Client: The target is the biotin carboxyl carrier protein of acetyl-CoA carboxylase from Thermobifida fusca.

Target sequence: MPATRVITSPVSGHFYRRPKPDAPPFVEEGQRVEAGQTIGMVEAAKQFTEVKSVSSGTLAEFAVHDRQKLAEGDTIARIAEP

Starting design, a 93-residue minibinder: SLEEHRRRILRFFREMARKSPEIAEDIMALARALEAVPPEELSPEAQMSILEQAFDVVYDAYDATDDEELKELYMRYEYIIVDMLDELRRMLQ

How does the design sit?

Consultant: Every structure and outcome here is computed, so a real binding experiment could tell a different story. The binder lays helices 3 and 4 across target strands and loops. Its F55, D56, V82 and L85 gather around the target's K46, with R89 reaching the backbone of that loop. Its Y59, Y62, D63, M75 and E78 surround the target's R67, while R76 and Y79 meet the loop running from R18 to D22. Each candidate is compared with the reference, the best design so far.

Client: The binder's V82, on helix 4, rests against the target's K46 and F48. What does V82A do?

Consultant: It scores below the starting design. The model finds no reliable placement for the binder, so there are no new contacts to read. Alanine probably leaves a gap where valine covered the target's aromatic ring and lysine stem.

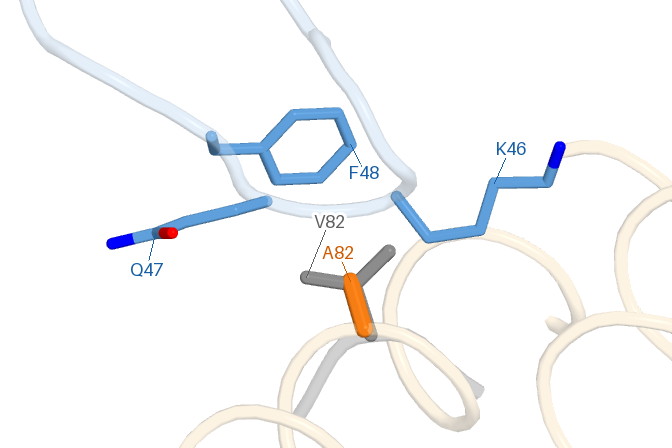
V82A is shown by the target's K46, Q47 and F48, with the old side chain gray, the new one orange and target residues blue. Here and below, any dashes link polar atoms that lie close in one sampled model; some don't hold up in repeat predictions, and the text doesn't count them.

Client: On helix 3, F55 lies against the target's E43 and K46. How about F55L?

Consultant: That swap is predicted to be very damaging, and the docking becomes uncertain. Leucine is also hydrophobic, but may lack the broad, flat face needed to cover those long side chains.

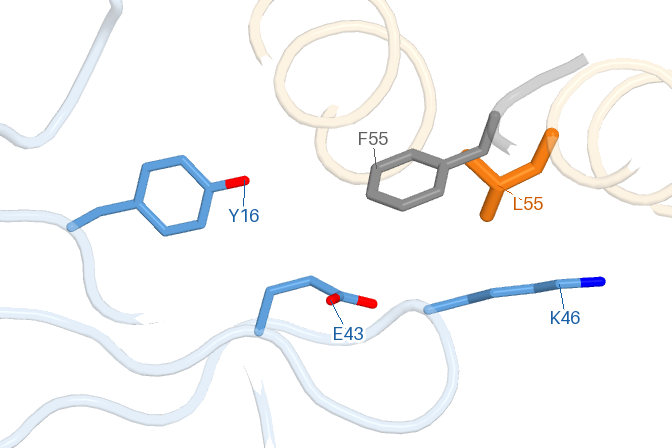
F55L is shown with the target's Y16, E43 and K46.

Client: E52, also on helix 3, only grazes the target's K46. And E52D?

Consultant: It is predicted to be tolerated, scoring level with the reference, which stays as it is. Aspartate packs against K46 and forms a salt bridge, and the binder's M75 picks up the target's D66. Another charge may add little when the binder's D56 already pairs with that lysine.

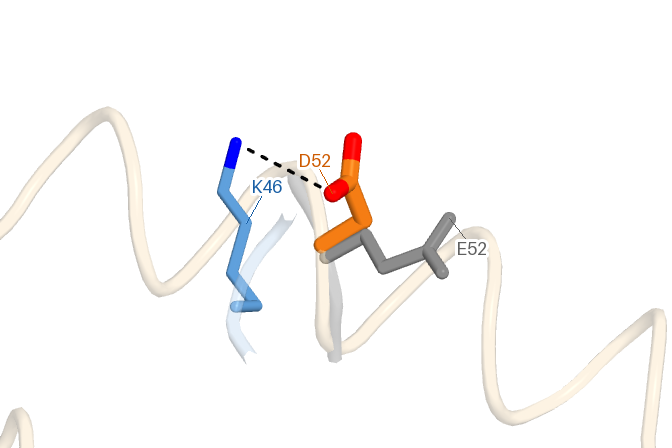
E52D is shown beside the target's K46.

Client: Back to V82 and its partners, K46 and F48. What about V82I?

Consultant: It is predicted to bind better and becomes the reference. Isoleucine touches the same target residues, so its extra carbon presumably fills the space more snugly. That fits the decline with the smaller alanine.

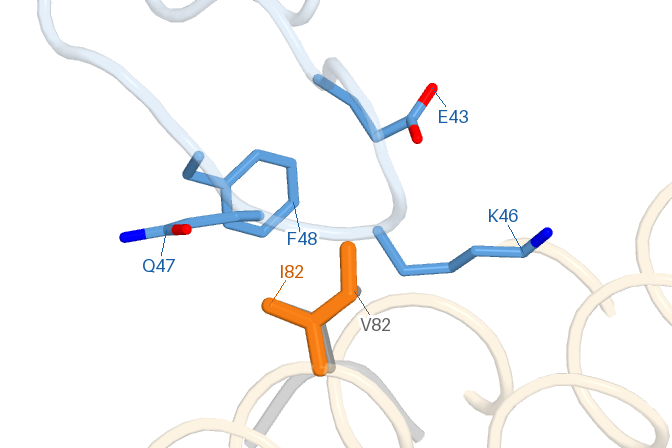
V82I is shown among the target's E43, K46, Q47 and F48.

Client: R89, on helix 4, hydrogen-bonds to the target backbone at A45 and K46 and leans on Q47. What happens with R89Q?

Consultant: It scores far below the reference. Glutamine only brushes K46 and Q47. The binder's F55 loses E43 and K46, and its D56 loses the salt bridge, despite new contacts from its M48, Y59 and I82. Arginine's long reach to the backbone may keep this loop seated against helix 3.

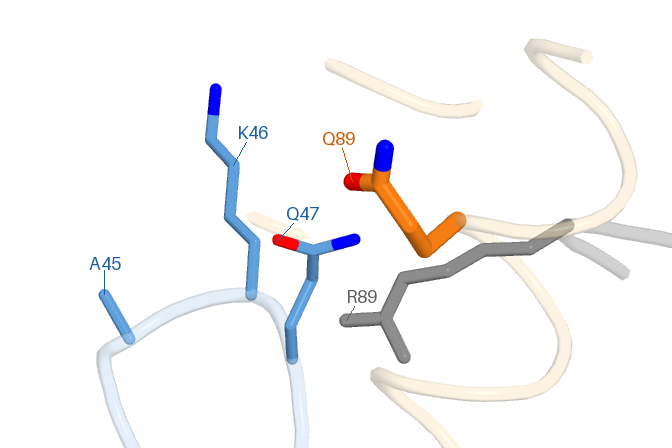
R89Q is shown with the target's A45, K46 and Q47.

Client: Y62, on helix 3, packs against the target's R67. How does Y62E fare?

Consultant: The candidate is predicted to bind worse. Glutamate keeps contact and forms a salt bridge with R67, but the binder's D63 loses its own. The swap seems to trade one charge pair for another while giving up the ring.

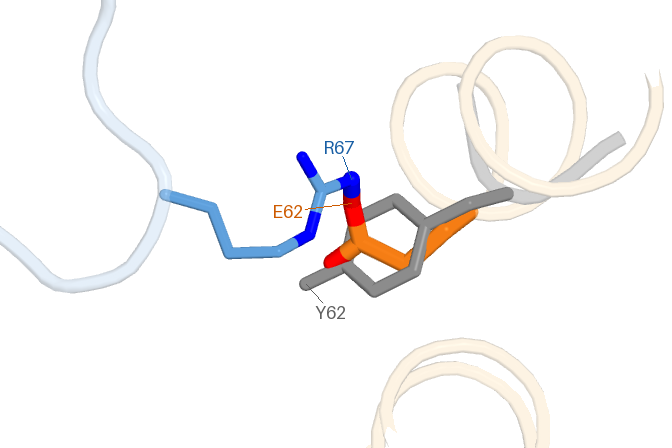
Y62E is shown beside the target's R67.

Client: L85, on helix 4, touches the target's K46. What about L85M?

Consultant: This scores below the reference. Methionine still touches K46, but the binder's R89 loses its hydrogen bond to the A45 backbone. A longer, more flexible neighbor may disturb how the arginine sits.

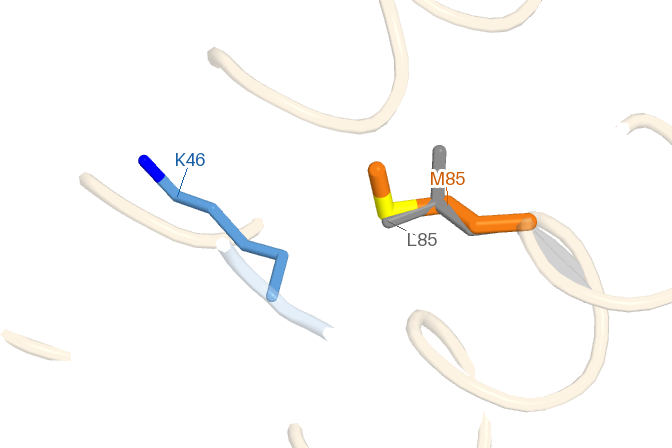
L85M is shown beside the target's K46.

Client: D56, on helix 3, has that salt bridge with the target's K46. And D56L?

Consultant: It is predicted to be severely damaging, leaving no dependable model of the complex. Leucine cannot balance the lysine's positive charge, which probably needs a partner with so many nonpolar side chains around it.

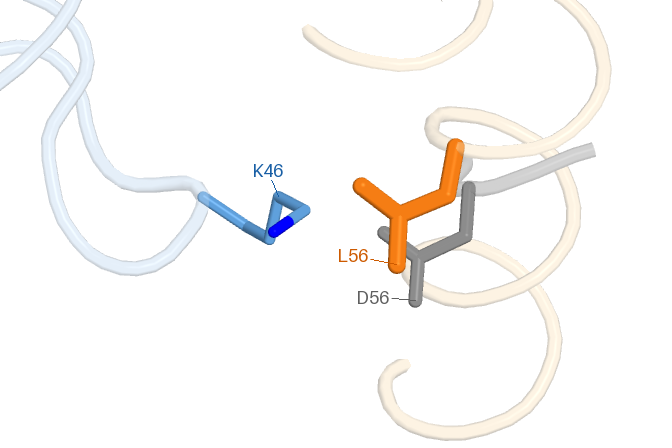
D56L is shown beside the target's K46.

Client: R76, on helix 4, rests on the target's P21 and pairs with D22. What does R76Q do?

Consultant: It scores below the reference. Glutamine keeps the proline contact but loses the salt bridge, so that charge pair appears to help in this design.

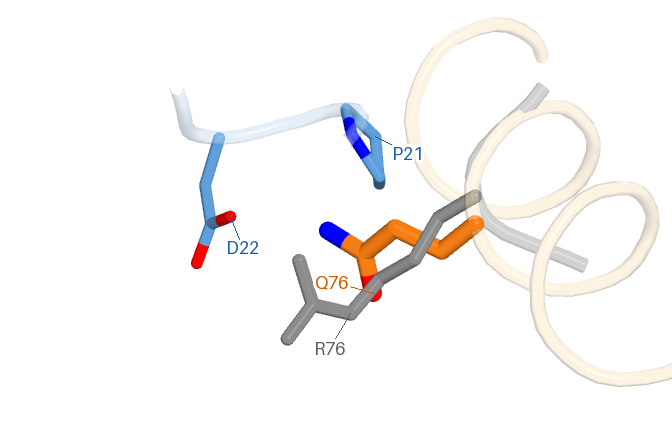
R76Q is shown with the target's P21 and D22.

Client: Take R89 again, which holds the A45 and K46 backbone and touches Q47. How about R89N?

Consultant: It is predicted to bind worse. Asparagine hydrogen-bonds to Q47 but lets go of the backbone. As with glutamine, F55 and D56 lose their target contacts, while Y59 and I82 gain some. Neither shorter amide seems able to hold the loop as arginine does.

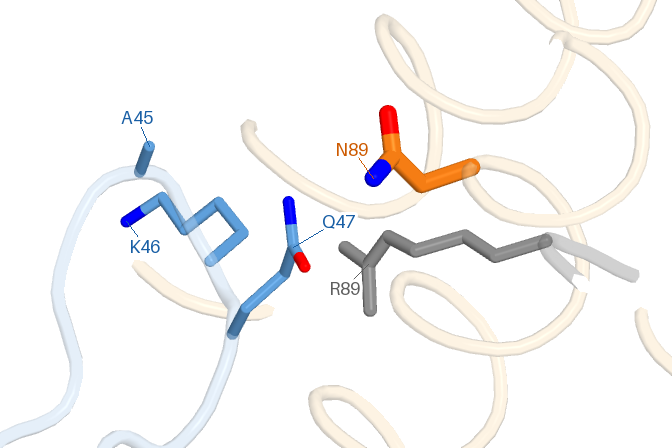
R89N is shown with the target's A45, K46 and Q47.

Client: The reference still has E52, hardly in contact with the target's K46. What about E52S?

Consultant: That swap is predicted to be advantageous, and it joins V82I in the reference. Serine packs against K46 and hydrogen-bonds to it, although the binder's Y79 loses some packing on R18 and P19. Aspartate also reached the lysine with no benefit, so a small, neutral partner may suit this spot better than another acid.

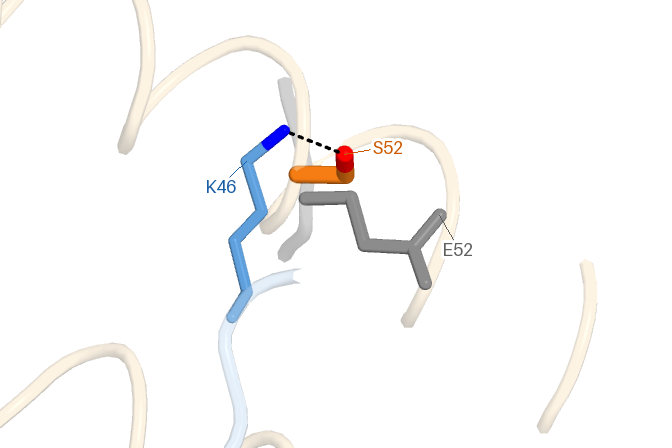
E52S is shown beside the target's K46.

Client: Y59, on helix 3, packs against the target's H14 and R67 and hydrogen-bonds to both. What happens with Y59M?

Consultant: It scores far above the reference and is carried forward with V82I and E52S. Methionine keeps the packing on H14 and R67 without the hydrogen bonds. The binder's I82 now reaches E43, while its L85 leaves K46. Perhaps a slimmer, flexible side chain lets the helices settle better, but the contacts alone do not explain so large a gain.

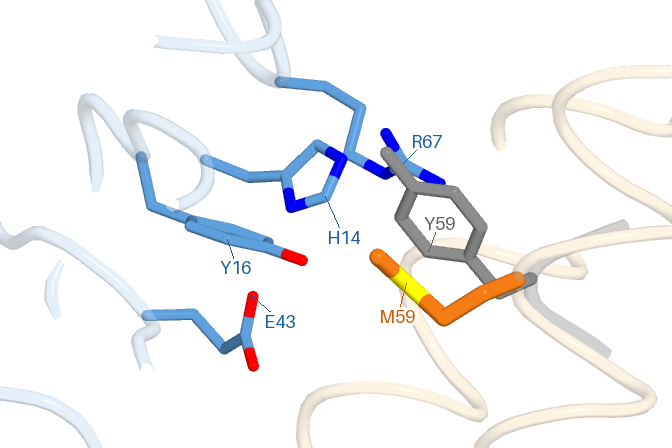
Y59M is shown with the target's H14, Y16, E43 and R67.

Client: E78, on helix 4, hydrogen-bonds to the target's Y16 and lies against R67, forming a salt bridge. How does E78L do?

Consultant: It is predicted to bind much worse. Leucine makes no lasting contact with the target, and D63 loses its bridge to R67 too. The glutamate probably positions that arginine for other binder residues.

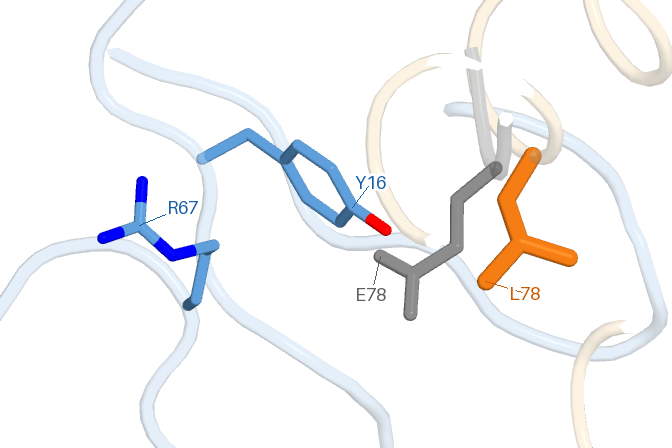
E78L is shown with the target's Y16 and R67.

Client: And E78M, replacing the same partner of Y16 and R67?

Consultant: This also scores far below the reference. Methionine finds no stable hold, and both M59 and D63 lose R67. Length and flexibility apparently cannot replace the carboxylate.

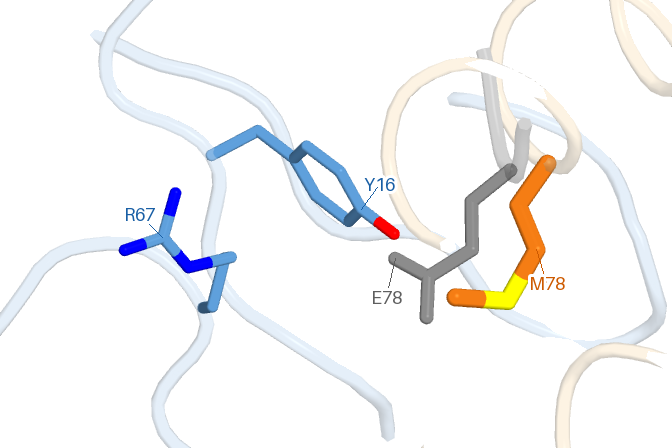
E78M is shown with the target's Y16 and R67.

Client: What about Y62I, at the ring that lies against the target's R67?

Consultant: It is predicted to be highly damaging. Isoleucine still touches R67, but M59 and D63 lose that arginine, and I82 loses E43. A branched side chain may support the flat guanidinium group less well than a ring does.

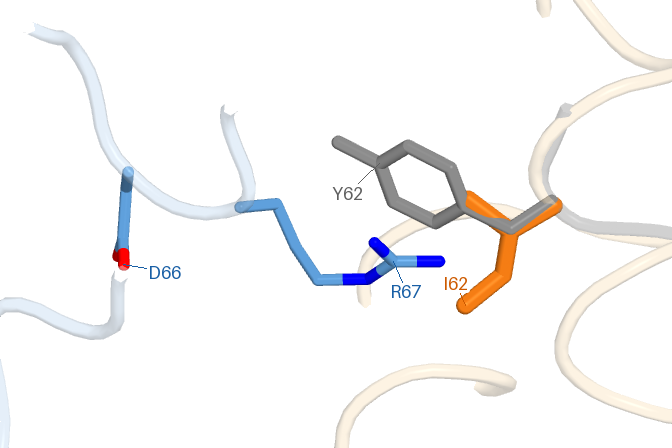
Y62I is shown with the target's D66 and R67.

Client: Returning to E78, with its bonds to Y16 and R67, what does E78Q do?

Consultant: It is predicted to bind far worse. Glutamine hydrogen-bonds to both target residues and packs against R67, yet D63 loses its salt bridge and M75 slips off Y16. Since glutamine has nearly the same shape as glutamate, the negative charge is the likely requirement.

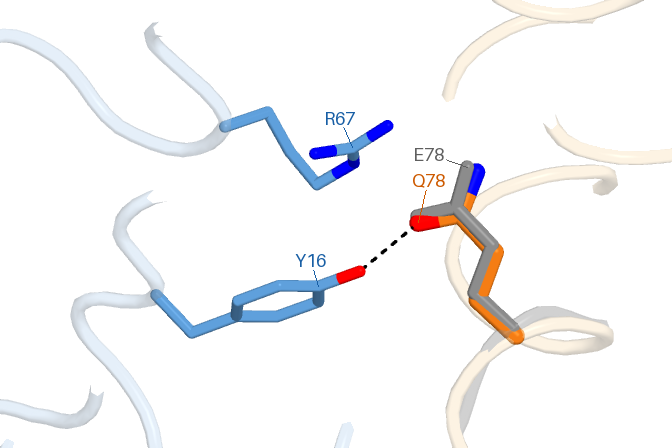
E78Q is shown with the target's Y16 and R67.

Client: How about Y62Q, again at the tyrosine touching the target's R67?

Consultant: It scores far below the reference. Glutamine scarcely reaches R67, M59 and D63 lose it, and M75 loses Y16. Acidic, branched and amide replacements all cost the D63 bridge, suggesting that tyrosine holds the arginine in place.

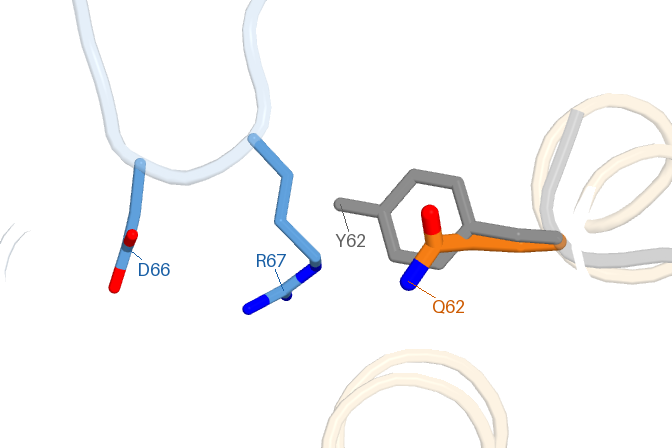
Y62Q is shown with the target's D66 and R67.

Client: R76 still touches the target's P21 and pairs with D22. What does R76Q do now that the reference carries E52S and Y59M?

Consultant: Here it is predicted to be tolerated, scoring about even, and the reference keeps arginine. As before, glutamine retains P21 and loses D22. The bridge may matter less in this background, though the contacts do not show why.

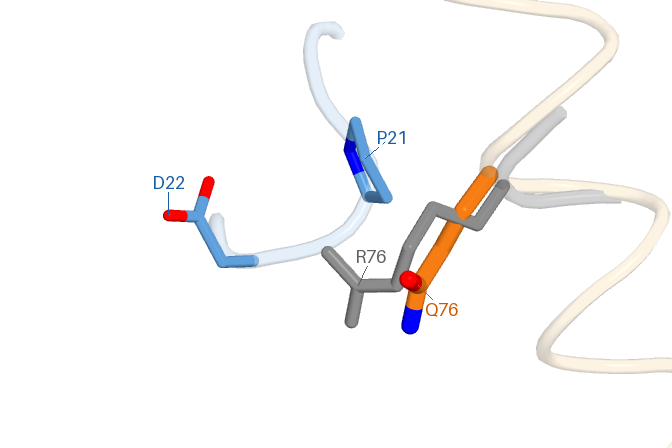
R76Q is shown in the updated design with the target's P21 and D22.

Client: Y79, on helix 4, nestles among the target's Y16, R18, K20, P21 and F48, and hydrogen-bonds to the R18 backbone. And Y79T?

Consultant: The candidate is predicted to bind far worse, and its position on the target becomes unreliable. Threonine has a hydroxyl too, but is probably too short to fill that space or reach the backbone.

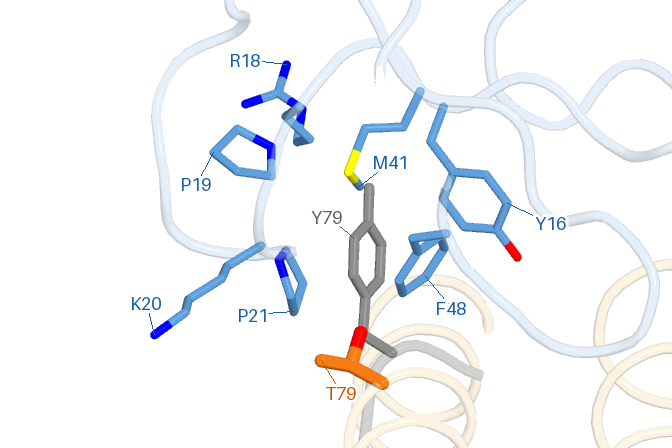
Y79T is shown with the target's Y16, R18, P19, K20, P21, M41 and F48.

Client: Which design comes out best overall?

Consultant: The one with E52S+Y59M+V82I. It scores far above the starting design, and its interface is modelled with confidence.

Final design: SLEEHRRRILRFFREMARKSPEIAEDIMALARALEAVPPEELSPEAQMSILSQAFDVVMDAYDATDDEELKELYMRYEYIIIDMLDELRRMLQ

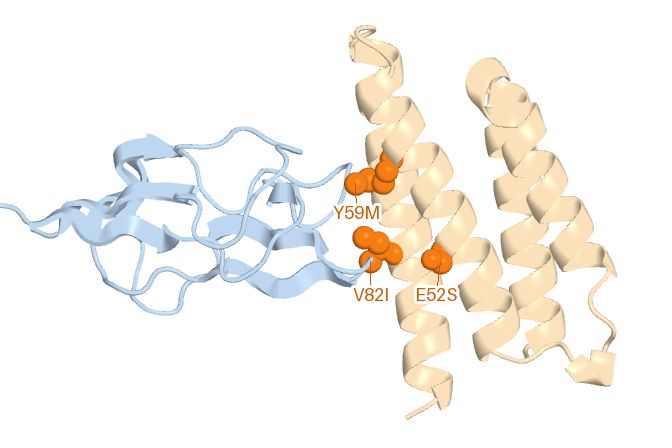
The whole final complex is shown with the target pale blue, the binder pale orange and the side chains that differ from the start as orange spheres.

Client: So what does this target want from a binder?

Consultant: The predictions favor surrounding the target's K46 and R67 with both packing and opposite charge. Around K46, they favor an aromatic ring at binder position 55, an acid at 56, a small, neutral hydrogen-bonding residue at 52 and isoleucine at 82, which also covers F48. Arginine at 89 holds the loop's backbone, and leucine is preferred to methionine at 85.

Around R67, they favor glutamate at 78, tyrosine at 62 and methionine at 59. D63 is never swapped, but its salt bridge disappears with every replacement at 62 or 78, so these residues seem to work together. Tyrosine at 79 fits the space between the target's Y16, P21 and F48, while arginine at 76 appears less essential.

The predictions argue against replacing the rings at 55, 62 and 79 with smaller side chains, shrinking 82 or 89, and removing the charge at 56 or 78. They also warn against judging a swap by its polar bonds alone: a new salt bridge can bring nothing, and the largest predicted gain comes from a swap that gives up hydrogen bonds.